# Nanobody variants against the phosphocarrier protein HPr

Target, the bacterial phosphocarrier protein HPr: MQKAKVEVINNAGLHARAASKLVELTSTYSSDIQIGHDKMVDGKSILSLMMLAAVKGTELNVEVDGGDEKHAITSIIALINDKFGEDE

Starting nanobody, numbered sequentially along its chain: EVQLVESGGGLVQPGRSLTLSCAASGFTVEGAEMGWYRQAPGKQRELVAAIRGSIPLYADSVKGRFTISRDNAKNSIYLQMNSLRPEDTALYYCARNATSYSEDKGMVWGQGTQVTVSS

The two are predicted to dock like this:
């Protein structure tokens, strides 16, 4: 199991487009992915991710467990630090 | 074999309505997280709507105009698009979202159906 904390830094936060980008990434891995700040949710479910209501400044916990867990968590952290591919 | 087949796209005038259909085979849409996505020329594909169980989710740009629904008996999902605008012009994709429990159940995409909103 890999665990990390990462801050949401894009202005819009984990809104529909950002959540879609995250799910597009997480769905390529076989590992179980849990993401949250108070309650952990399925990191492959766009509905669950949107319900987190994570805004800019929210510190997310990421937990990944599986055969590709190291690659998955590294890619997830990189995407979040890249503002989900958003300019701001 | 898992397949999604979209239909119902076309050319319509602004302010009119369309209903998109997506027939699924190889899995049951009940219990799945299903979605509609769209891609306009030169833009990235974006979520339009998603549904799991009885819970829908909409992009802000379509909320109040579009409605996603599911018919378990027909193993299909639908997108009712009302008050269409030129900016809704895109190739619309049906999708089944991935789950955490299966590495061979990544995102499943349909071929897309074109919606064009023009005078």
């Amino acid at each position: 199991m890999q665990k990390a904390k990462v801050e949401v830094i894009n202005n819009a936060g984990l809104h529909a487009r950002a959540a879609s980008k995250l799910v597009e990434l997480t769905s390529t891995y076989s590992s179980d992915i849990q993401i949250g700040h108070d309650k952990m949710v399925d990191g492959k479910s766009i509905l669950s991710l949107m319900m987190l209501a994570a805004v800019k400044g929210t510190e997310l916990n990421v937990e990944v467990d599986g055969g590709d867990e190291k690659h998955a968590i590294t890619s997830i952290i990189a995407l979040i630090n890249d503002k989900f591919g958003e300019d701001e | 074999e898992v397949q999604l087949v979209e239909s119902g796209g076309g050319l319509v005038q602004p302010g009119r309505s369309l209903t998109l259909s997506c027939a699924a085979s190889g899995f049951t849409v009940e219990g799945a997280e299903m979605g509609w996505y769209r891609q306009a020329p030169g833009k990235q594909r974006e979520l339009v709507a998603a549904i799991r169980g009885s819970i829908p989710l909409y992009a802000d740009s379509v909320k109040g105009r579009f409605t996603i629904s599911r018919d378990n008996a027909k193993n299909s999902i639908y997108l009712q698009m009302n008050s269409l605008r030129p900016e809704d012009t895109a190739l619309y994709y049906c999708a089944r979202n991935a789950t955490s429990y299966s590495e061979d159940k990544g995102m499943v995409w349909g071929q897309g159906t074109q919606v064009t909103v023009s005078s």

All structures and binding outcomes here came from prediction, and none was measured.

## Glu33Ile/Tyr101Arg

Calculations indicated that Glu33Ile/Tyr101Arg strongly disfavored complex formation, so the starting design remained the current lead. Binder Glu33, in CDR1, had hydrogen-bonded to target Ser45 and the backbone of target Ile46 while resting against target Leu47. Isoleucine's side chain cannot form such bonds, and no reliable complex emerged. Binder Tyr101, in CDR3, had no stable partner, making Glu33Ile the likelier cause.

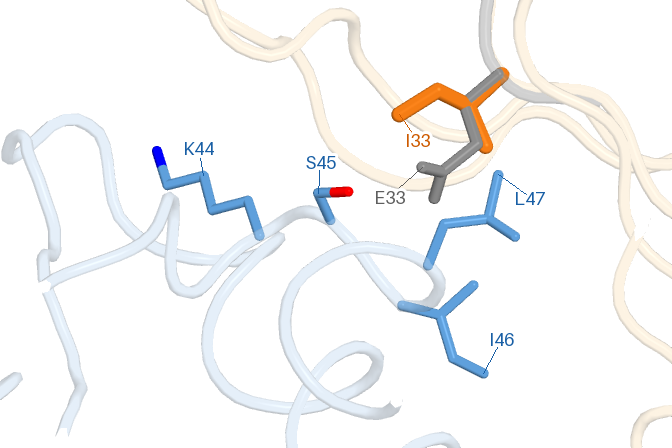
Glu33Ile overlaid on the earlier pose, with the old side chain gray, the new one orange, and target Lys44, Ser45, Ile46 and Leu47 blue. These views use one predicted model apiece and draw its polar contacts as dashes; the discussion ignores those that don't recur across predictions.

## Ile55Leu

The Ile55Leu mutant's predicted affinity was maintained, and the current lead stayed in place. At this CDR2 position, isoleucine had only grazed target Leu47, whereas leucine settled against target Met51. Binder Ser100 also gained contact with target Asp32. Leucine is a natural neighbor for a nonpolar methionine, but the added packing brought no clear benefit.

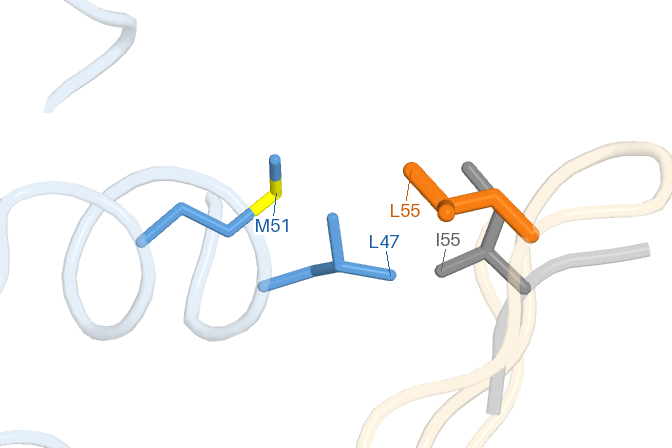
Ile55Leu beside target Leu47 and Met51.

## Ile55Leu/Tyr101Arg/Asp104Tyr

Modelled binding after Ile55Leu/Tyr101Arg/Asp104Tyr was stronger, and this mutant became the current lead. Binder Leu55 again met target Met51, and the backbone of the binder's framework Leu47 gained a hydrogen bond to target Ser20. Since Ile55Leu alone had been neutral, the CDR3 edits probably contributed, yet neither position engaged HPr consistently before or after. They made the loop more positive, which may suit target Asp32 and Asp42.

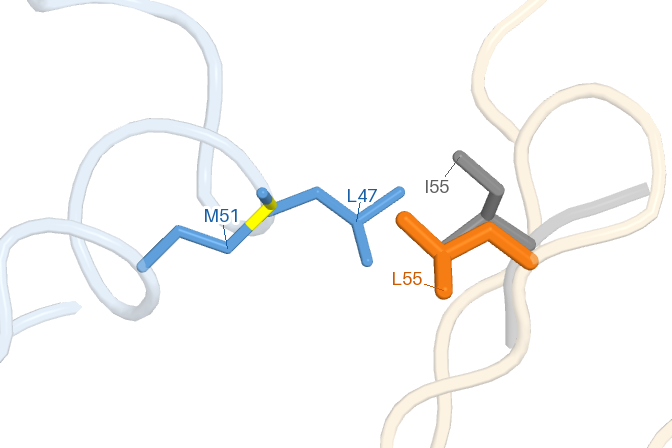
The Ile55Leu edit of this mutant, with target Leu47 and Met51.

## Glu33Leu/Ala59Leu

Predicted binding with Glu33Leu/Ala59Leu worsened sharply, and both edits were dropped. The mutant could not be placed on HPr with confidence. Once more, a hydrocarbon had replaced the carboxylate that bonded to target Ser45 and the Ile46 backbone. Binder Ala59, in CDR2, had just brushed target Ala16, so extra bulk there may also have mattered.

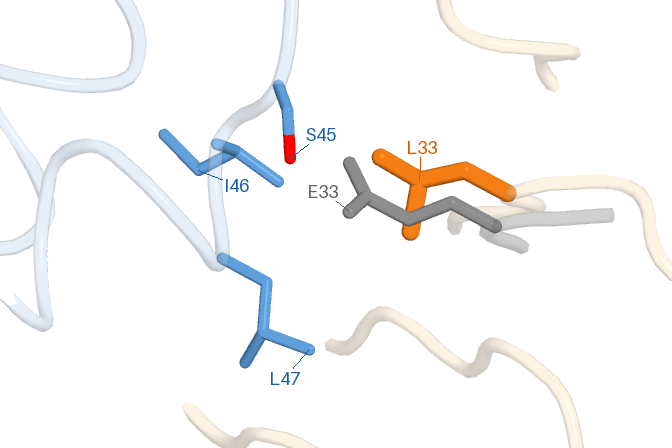
Glu33Leu with target Ser45, Ile46 and Leu47.

## Ile51Tyr

Ile51Tyr was evaluated for its effect on binding, and the prediction was highly unfavorable, so it was discarded. Binder Ile51, in CDR2, had made only marginal contact with target Leu47, too little to explain why the mutant lacked a credible bound structure. This side chain usually points into a nanobody's core, where a large, polar ring could disturb the support for CDR2.

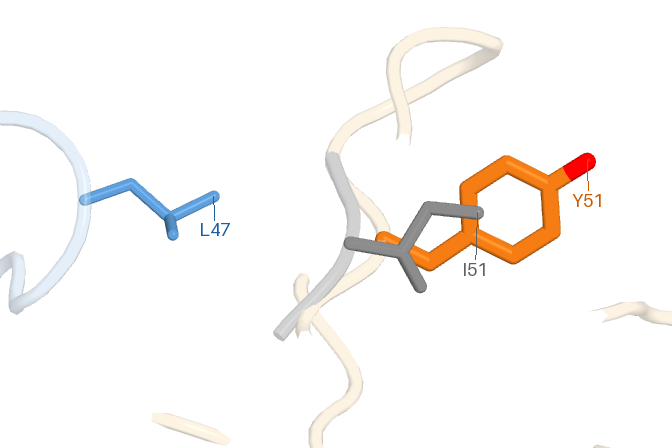
Ile51Tyr near target Leu47.

## Gly31Asp/Leu55Ile

Gly31Asp/Leu55Ile seemed to leave predicted affinity intact and was not carried forward. Binder position 31, in CDR1, had no lasting partner as glycine or aspartate. At binder position 55, leucine's packing against target Met51 gave way to glancing contacts with target Leu47 and Met51. This nonpolar patch appeared to accept either isomer.

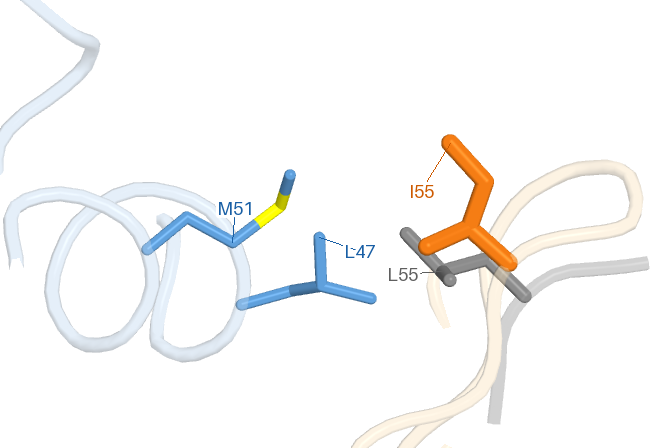
Leu55Ile beside target Leu47 and Met51.

## Ala32Phe/Glu33Pro/Met107Asp

Calculations indicated that Ala32Phe/Glu33Pro/Met107Asp heavily disfavored complex formation, and the current lead was kept. No dependable binding arrangement was found. Proline removed the side chain that bonded to target Ser45 and Ile46, and may have distorted CDR1. Phenylalanine added bulk where binder Ala32 had no regular contact, and aspartate put a charge where CDR3 Met107 had skimmed target Val23 and Ser27. Any of these could have contributed.

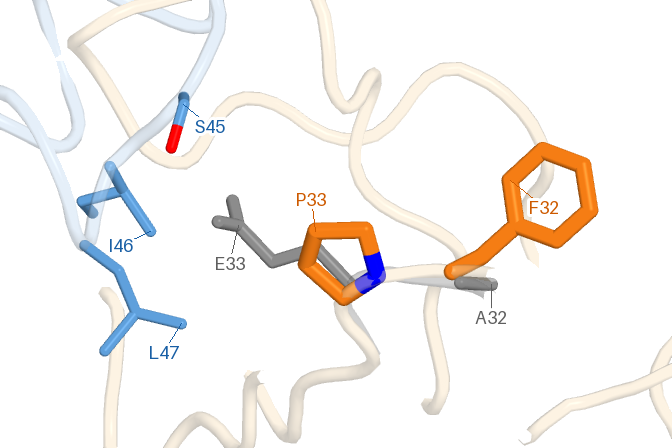
Glu33Pro and Ala32Phe superimposed on the earlier pose, with target Ser45, Ile46 and Leu47.

## Ala98Asp

The Ala98Asp mutant's computed affinity was essentially unchanged, and the edit was not retained. Binder Ala98, in CDR3, had lightly touched target Ser27 and Lys44. Aspartate pressed against both and formed a salt bridge with the lysine. Binder Met107 also gained packing with target Val23 and Glu24, as did binder Trp109 with Glu24. The cost of stripping water from charged groups may have cancelled these gains, as often happens with surface salt bridges.

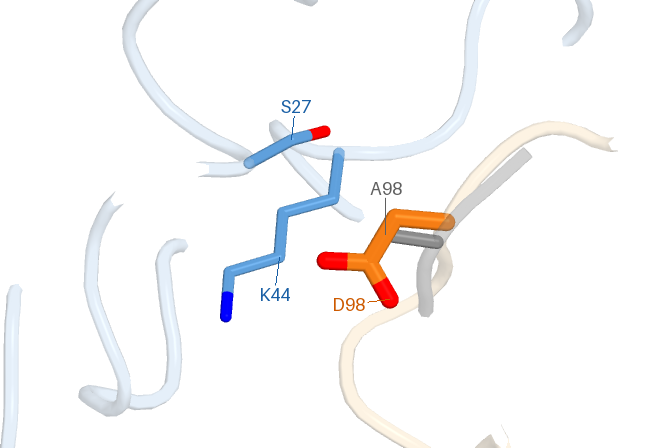
Ala98Asp with target Ser27 and Lys44.

## Asn97Leu

Binding after Asn97Leu was predicted to be stronger, making this mutant the current lead. In CDR3, asparagine had grazed target Ile46, and leucine extended that faint contact to target Leu47. Meanwhile, hydrogen bonds from the binder's Leu47 backbone to target Ser20 and from binder Arg52 to target Ser45 disappeared. The contacts did not readily explain the gain, although asparagine may have fitted poorly at the base of the loop.

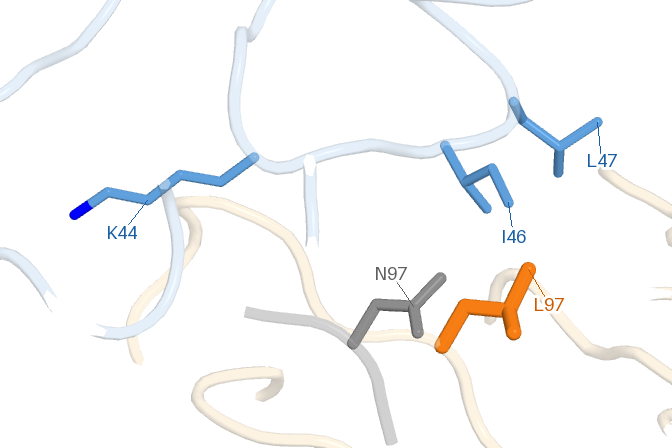
Asn97Leu near target Lys44, Ile46 and Leu47.

## Leu55Ile/Arg101Tyr

Modelled binding with Leu55Ile/Arg101Tyr worsened, so the current lead stood. Binder Ile55 lay against target Met51 as leucine had, and neither residue at binder position 101 held on to HPr. Earlier exchanges at position 55 had mattered little, which pointed tentatively to the loss of arginine's charge acting at a distance.

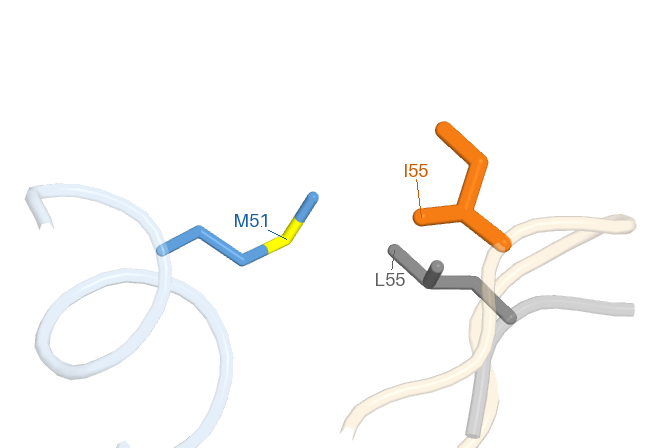
Leu55Ile beside target Met51.

## Leu97Ser/Arg101Tyr

The computed verdict on Leu97Ser/Arg101Tyr was favorable, and both edits entered the current lead. Binder Ser97 brushed target Lys44 and Ile46, where leucine had brushed Ile46 and Leu47. Binder Glu33 recovered its packing with target Ser45 and its bond to the Ile46 backbone, and framework Tyr37 met target Ser20, although binder Arg52 lost a bond to target Ser48.

Arg101Tyr had also been part of the preceding, poorer mutant, so serine was the likelier source of the gain. Its small size perhaps let neighboring residues seat better.

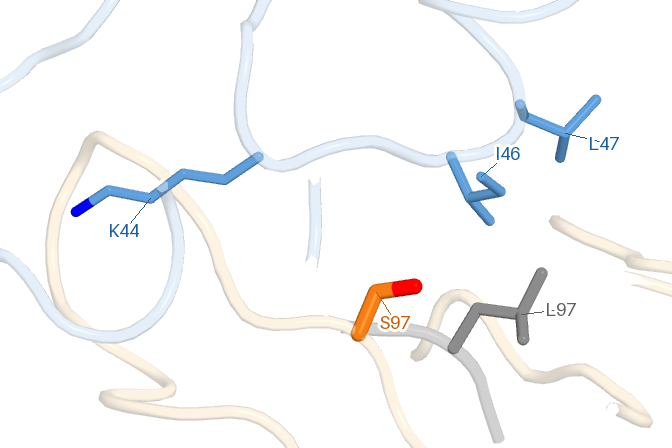
Leu97Ser with target Lys44, Ile46 and Leu47.

## Ala98Gly/Gly106Asp

Ala98Gly/Gly106Asp seemed to diminish predicted affinity greatly and was set aside. Binder Ala98 had by now nestled against target Ser27 and Lys44, but glycine, lacking the methyl group, only skimmed that surface. Farther along CDR3, Asp106 lost glycine's slight contact with target Ser27, and binder Met107 came away from target Glu24. Reduced packing and an altered loop shape were both plausible causes.

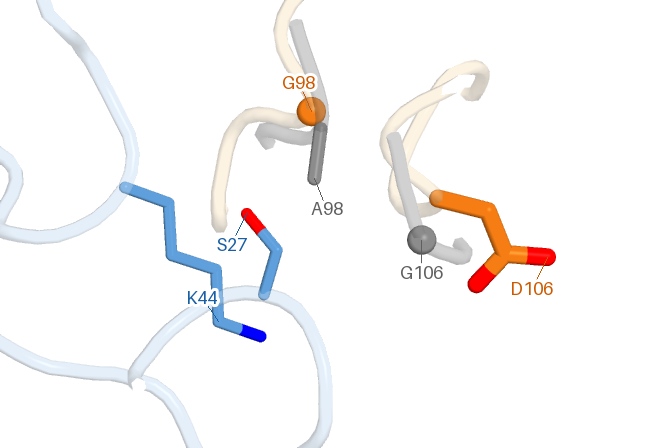
Ala98Gly and Gly106Asp with target Ser27 and Lys44.

## Tyr101Ile

Calculations indicated that Tyr101Ile disfavored complex formation, so the current lead kept its tyrosine. Neither side chain had a persistent partner on HPr. Elsewhere, binder Gly106 gained a backbone-to-backbone hydrogen bond with target Ser27, while binder Leu55, Ala98 and Met107 lost packing with target Leu47, Lys44 and Ser27, respectively. The effect looked indirect, perhaps because β-branched isoleucine changed how CDR3 lay.

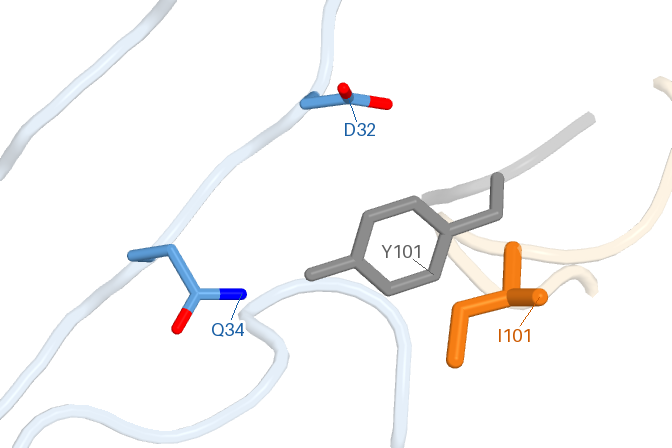
Tyr101Ile with target Asp32 and Gln34.

## Ile51Val/Ser100Gly

The Ile51Val/Ser100Gly mutant's expected affinity was maintained, and it did not replace the current lead. Valine, much closer to isoleucine than tyrosine had been, preserved the faint contact with target Leu47. Glycine gave up the hydrogen bonds from CDR3 Ser100 to target Asp42, and binder Leu55 lost packing with target Leu47. However, binder Thr99 now bonded to that aspartate and leaned on target Ser45, which may have compensated.

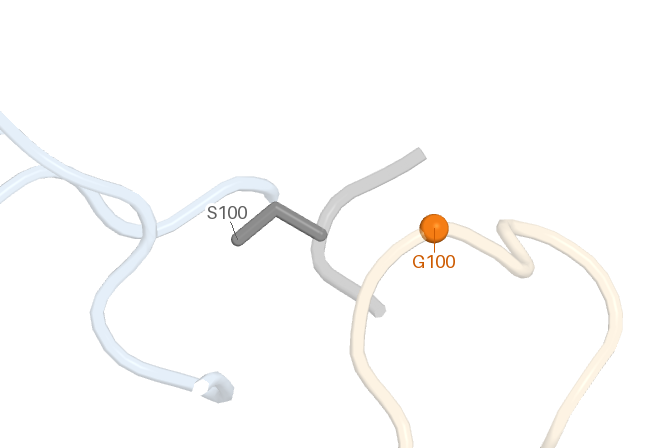
Ser100Gly, with the old binder laid onto the new pose and no target residue close enough to draw.

## Thr99Ser/Tyr101Lys

Predicted binding after Thr99Ser/Tyr101Lys was stronger, and this mutant became the current lead. Binder Thr99 had scarcely reached target Asp42 and Lys44, whereas serine hydrogen-bonded to Asp42. Binder Lys101 made fleeting contact with target Asp32, Gln34 and Asp42, where tyrosine had no steady partner. Framework Gln44 lost its packing with target Arg17. A hydroxyl donor and a positive charge both suit this acidic patch, so either edit could have helped.

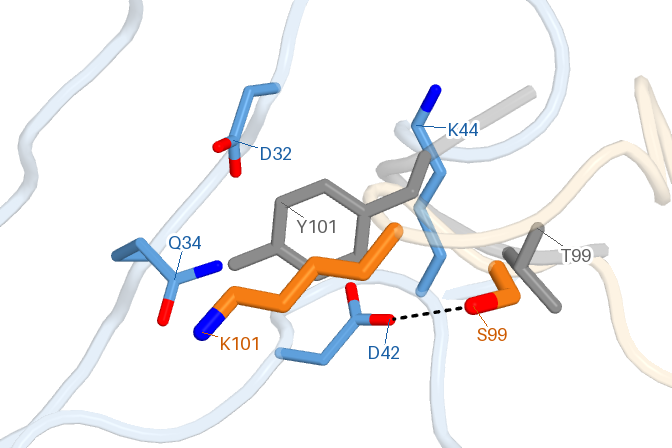
Thr99Ser and Tyr101Lys with target Asp32, Gln34, Asp42 and Lys44.

## Ser97Gly/Ala98Leu

Computed binding with Ser97Gly/Ala98Leu worsened markedly, and neither edit was kept. Glycine lost serine's light contacts with target Lys44 and Ile46, while leucine retained alanine's packing with target Ser27 but not Lys44. Binder Ser99 no longer bonded to target Asp42, and binder Met107 drew back from target Ser27.

New contacts from binder Gln44, Lys105 and Gly106 to target Arg17, Thr28 and Ser27, respectively, did not make up the difference. A flexible residue beside a bulky one may have displaced the loop.

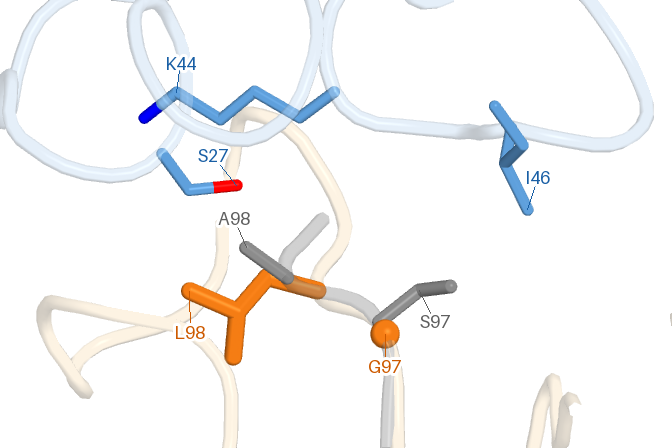
Ala98Leu and Ser97Gly with target Ser27, Lys44 and Ile46.

## Lys101Arg

Lys101Arg was evaluated for its effect on binding, and the prediction was neutral, so lysine stayed. Arginine did not sustain lysine's slight contacts with target Asp32, Gln34 and Asp42. Those contacts therefore seemed dispensable, and any benefit at this position more likely came from the charge that both residues share.

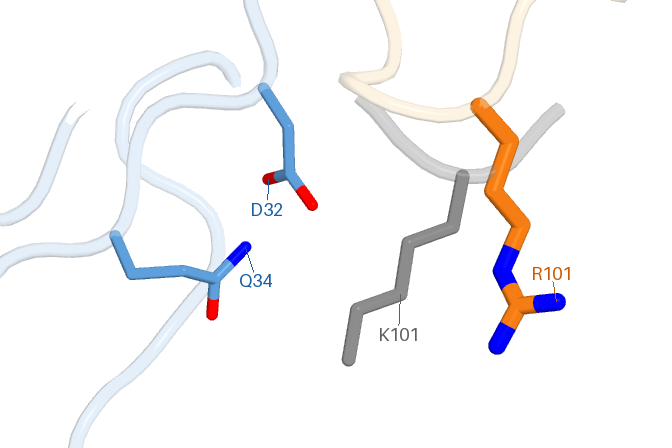
Lys101Arg with target Asp32 and Gln34.

## Ala32Phe/Gly106Asp/Met107Glu

Ala32Phe/Gly106Asp/Met107Glu seemed to diminish modelled affinity severely, leaving the current lead unchanged. The mutant yielded no trustworthy complex. Binder Met107 had lain across target Val23, Glu24 and Ser27, with binder Gly106 just reaching Ser27, so the new carboxylates may have been repelled by target Glu24. Binder Ala32 had no stable target contact, but phenylalanine there could have crowded CDR1. The individual effects could not be separated.

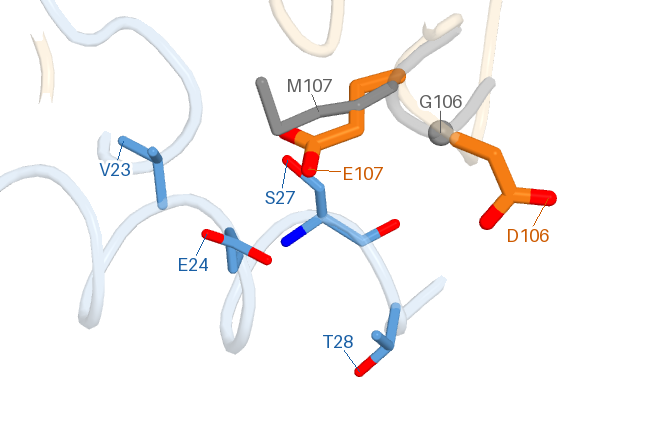
Met107Glu and Gly106Asp overlaid on the earlier pose, with target Val23, Glu24, Ser27 and Thr28.

## Ile55Leu/Asn97Ser/Thr99Ser/Tyr101Lys/Asp104Tyr

The best design overall was the one reached with Thr99Ser/Tyr101Lys. It differed from the start by Ile55Leu/Asn97Ser/Thr99Ser/Tyr101Lys/Asp104Tyr, had a confidently modelled interface, and was predicted to bind far better than the starting nanobody.

Final sequence: EVQLVESGGGLVQPGRSLTLSCAASGFTVEGAEMGWYRQAPGKQRELVAAIRGSLPLYADSVKGRFTISRDNAKNSIYLQMNSLRPEDTALYYCARSASSKSEYKGMVWGQGTQVTVSS

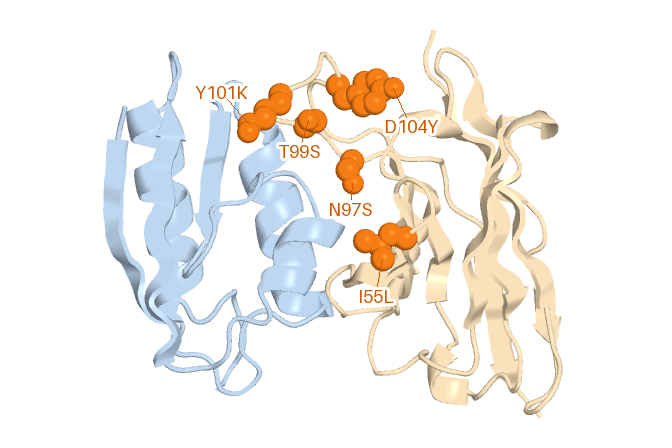
The whole final complex, with HPr pale blue, the nanobody pale orange, and side chains that differ from the start as orange spheres.

## What HPr wants from a binder

Along target Ser45 to Met51, the predictions favored a polar anchor beside nonpolar packing. Binder Glu33 bonded to target Ser45 and the Ile46 backbone, with binder Arg52 also reaching Ser45. Binder Leu47, Leu55 and Leu57 together covered target Ile46, Leu47, Met50 and Met51.

Near target Asp32 and Asp42, they favored small hydrogen-bond donors at binder positions 99 and 100, probably helped by lysine or arginine at 101. Serine at 97 and alanine at 98 suited the base of CDR3, although aspartate at 98 was tolerated. Binder Tyr104 was carried along without a demonstrated role.

Against the target helix spanning Arg17 to Ser27, the favored design placed the large side chains of Met107, Trp109 and Tyr37, and its framework Arg45 formed a salt bridge with target Glu24.

The predictions argued directly against tyrosine at binder position 51 and isoleucine at 101. On the less certain evidence of combined edits, they also argued against nonpolar replacements for binder Glu33, phenylalanine at 32, glycine at 97, glycine or leucine at 98, and acidic residues at 106 and 107.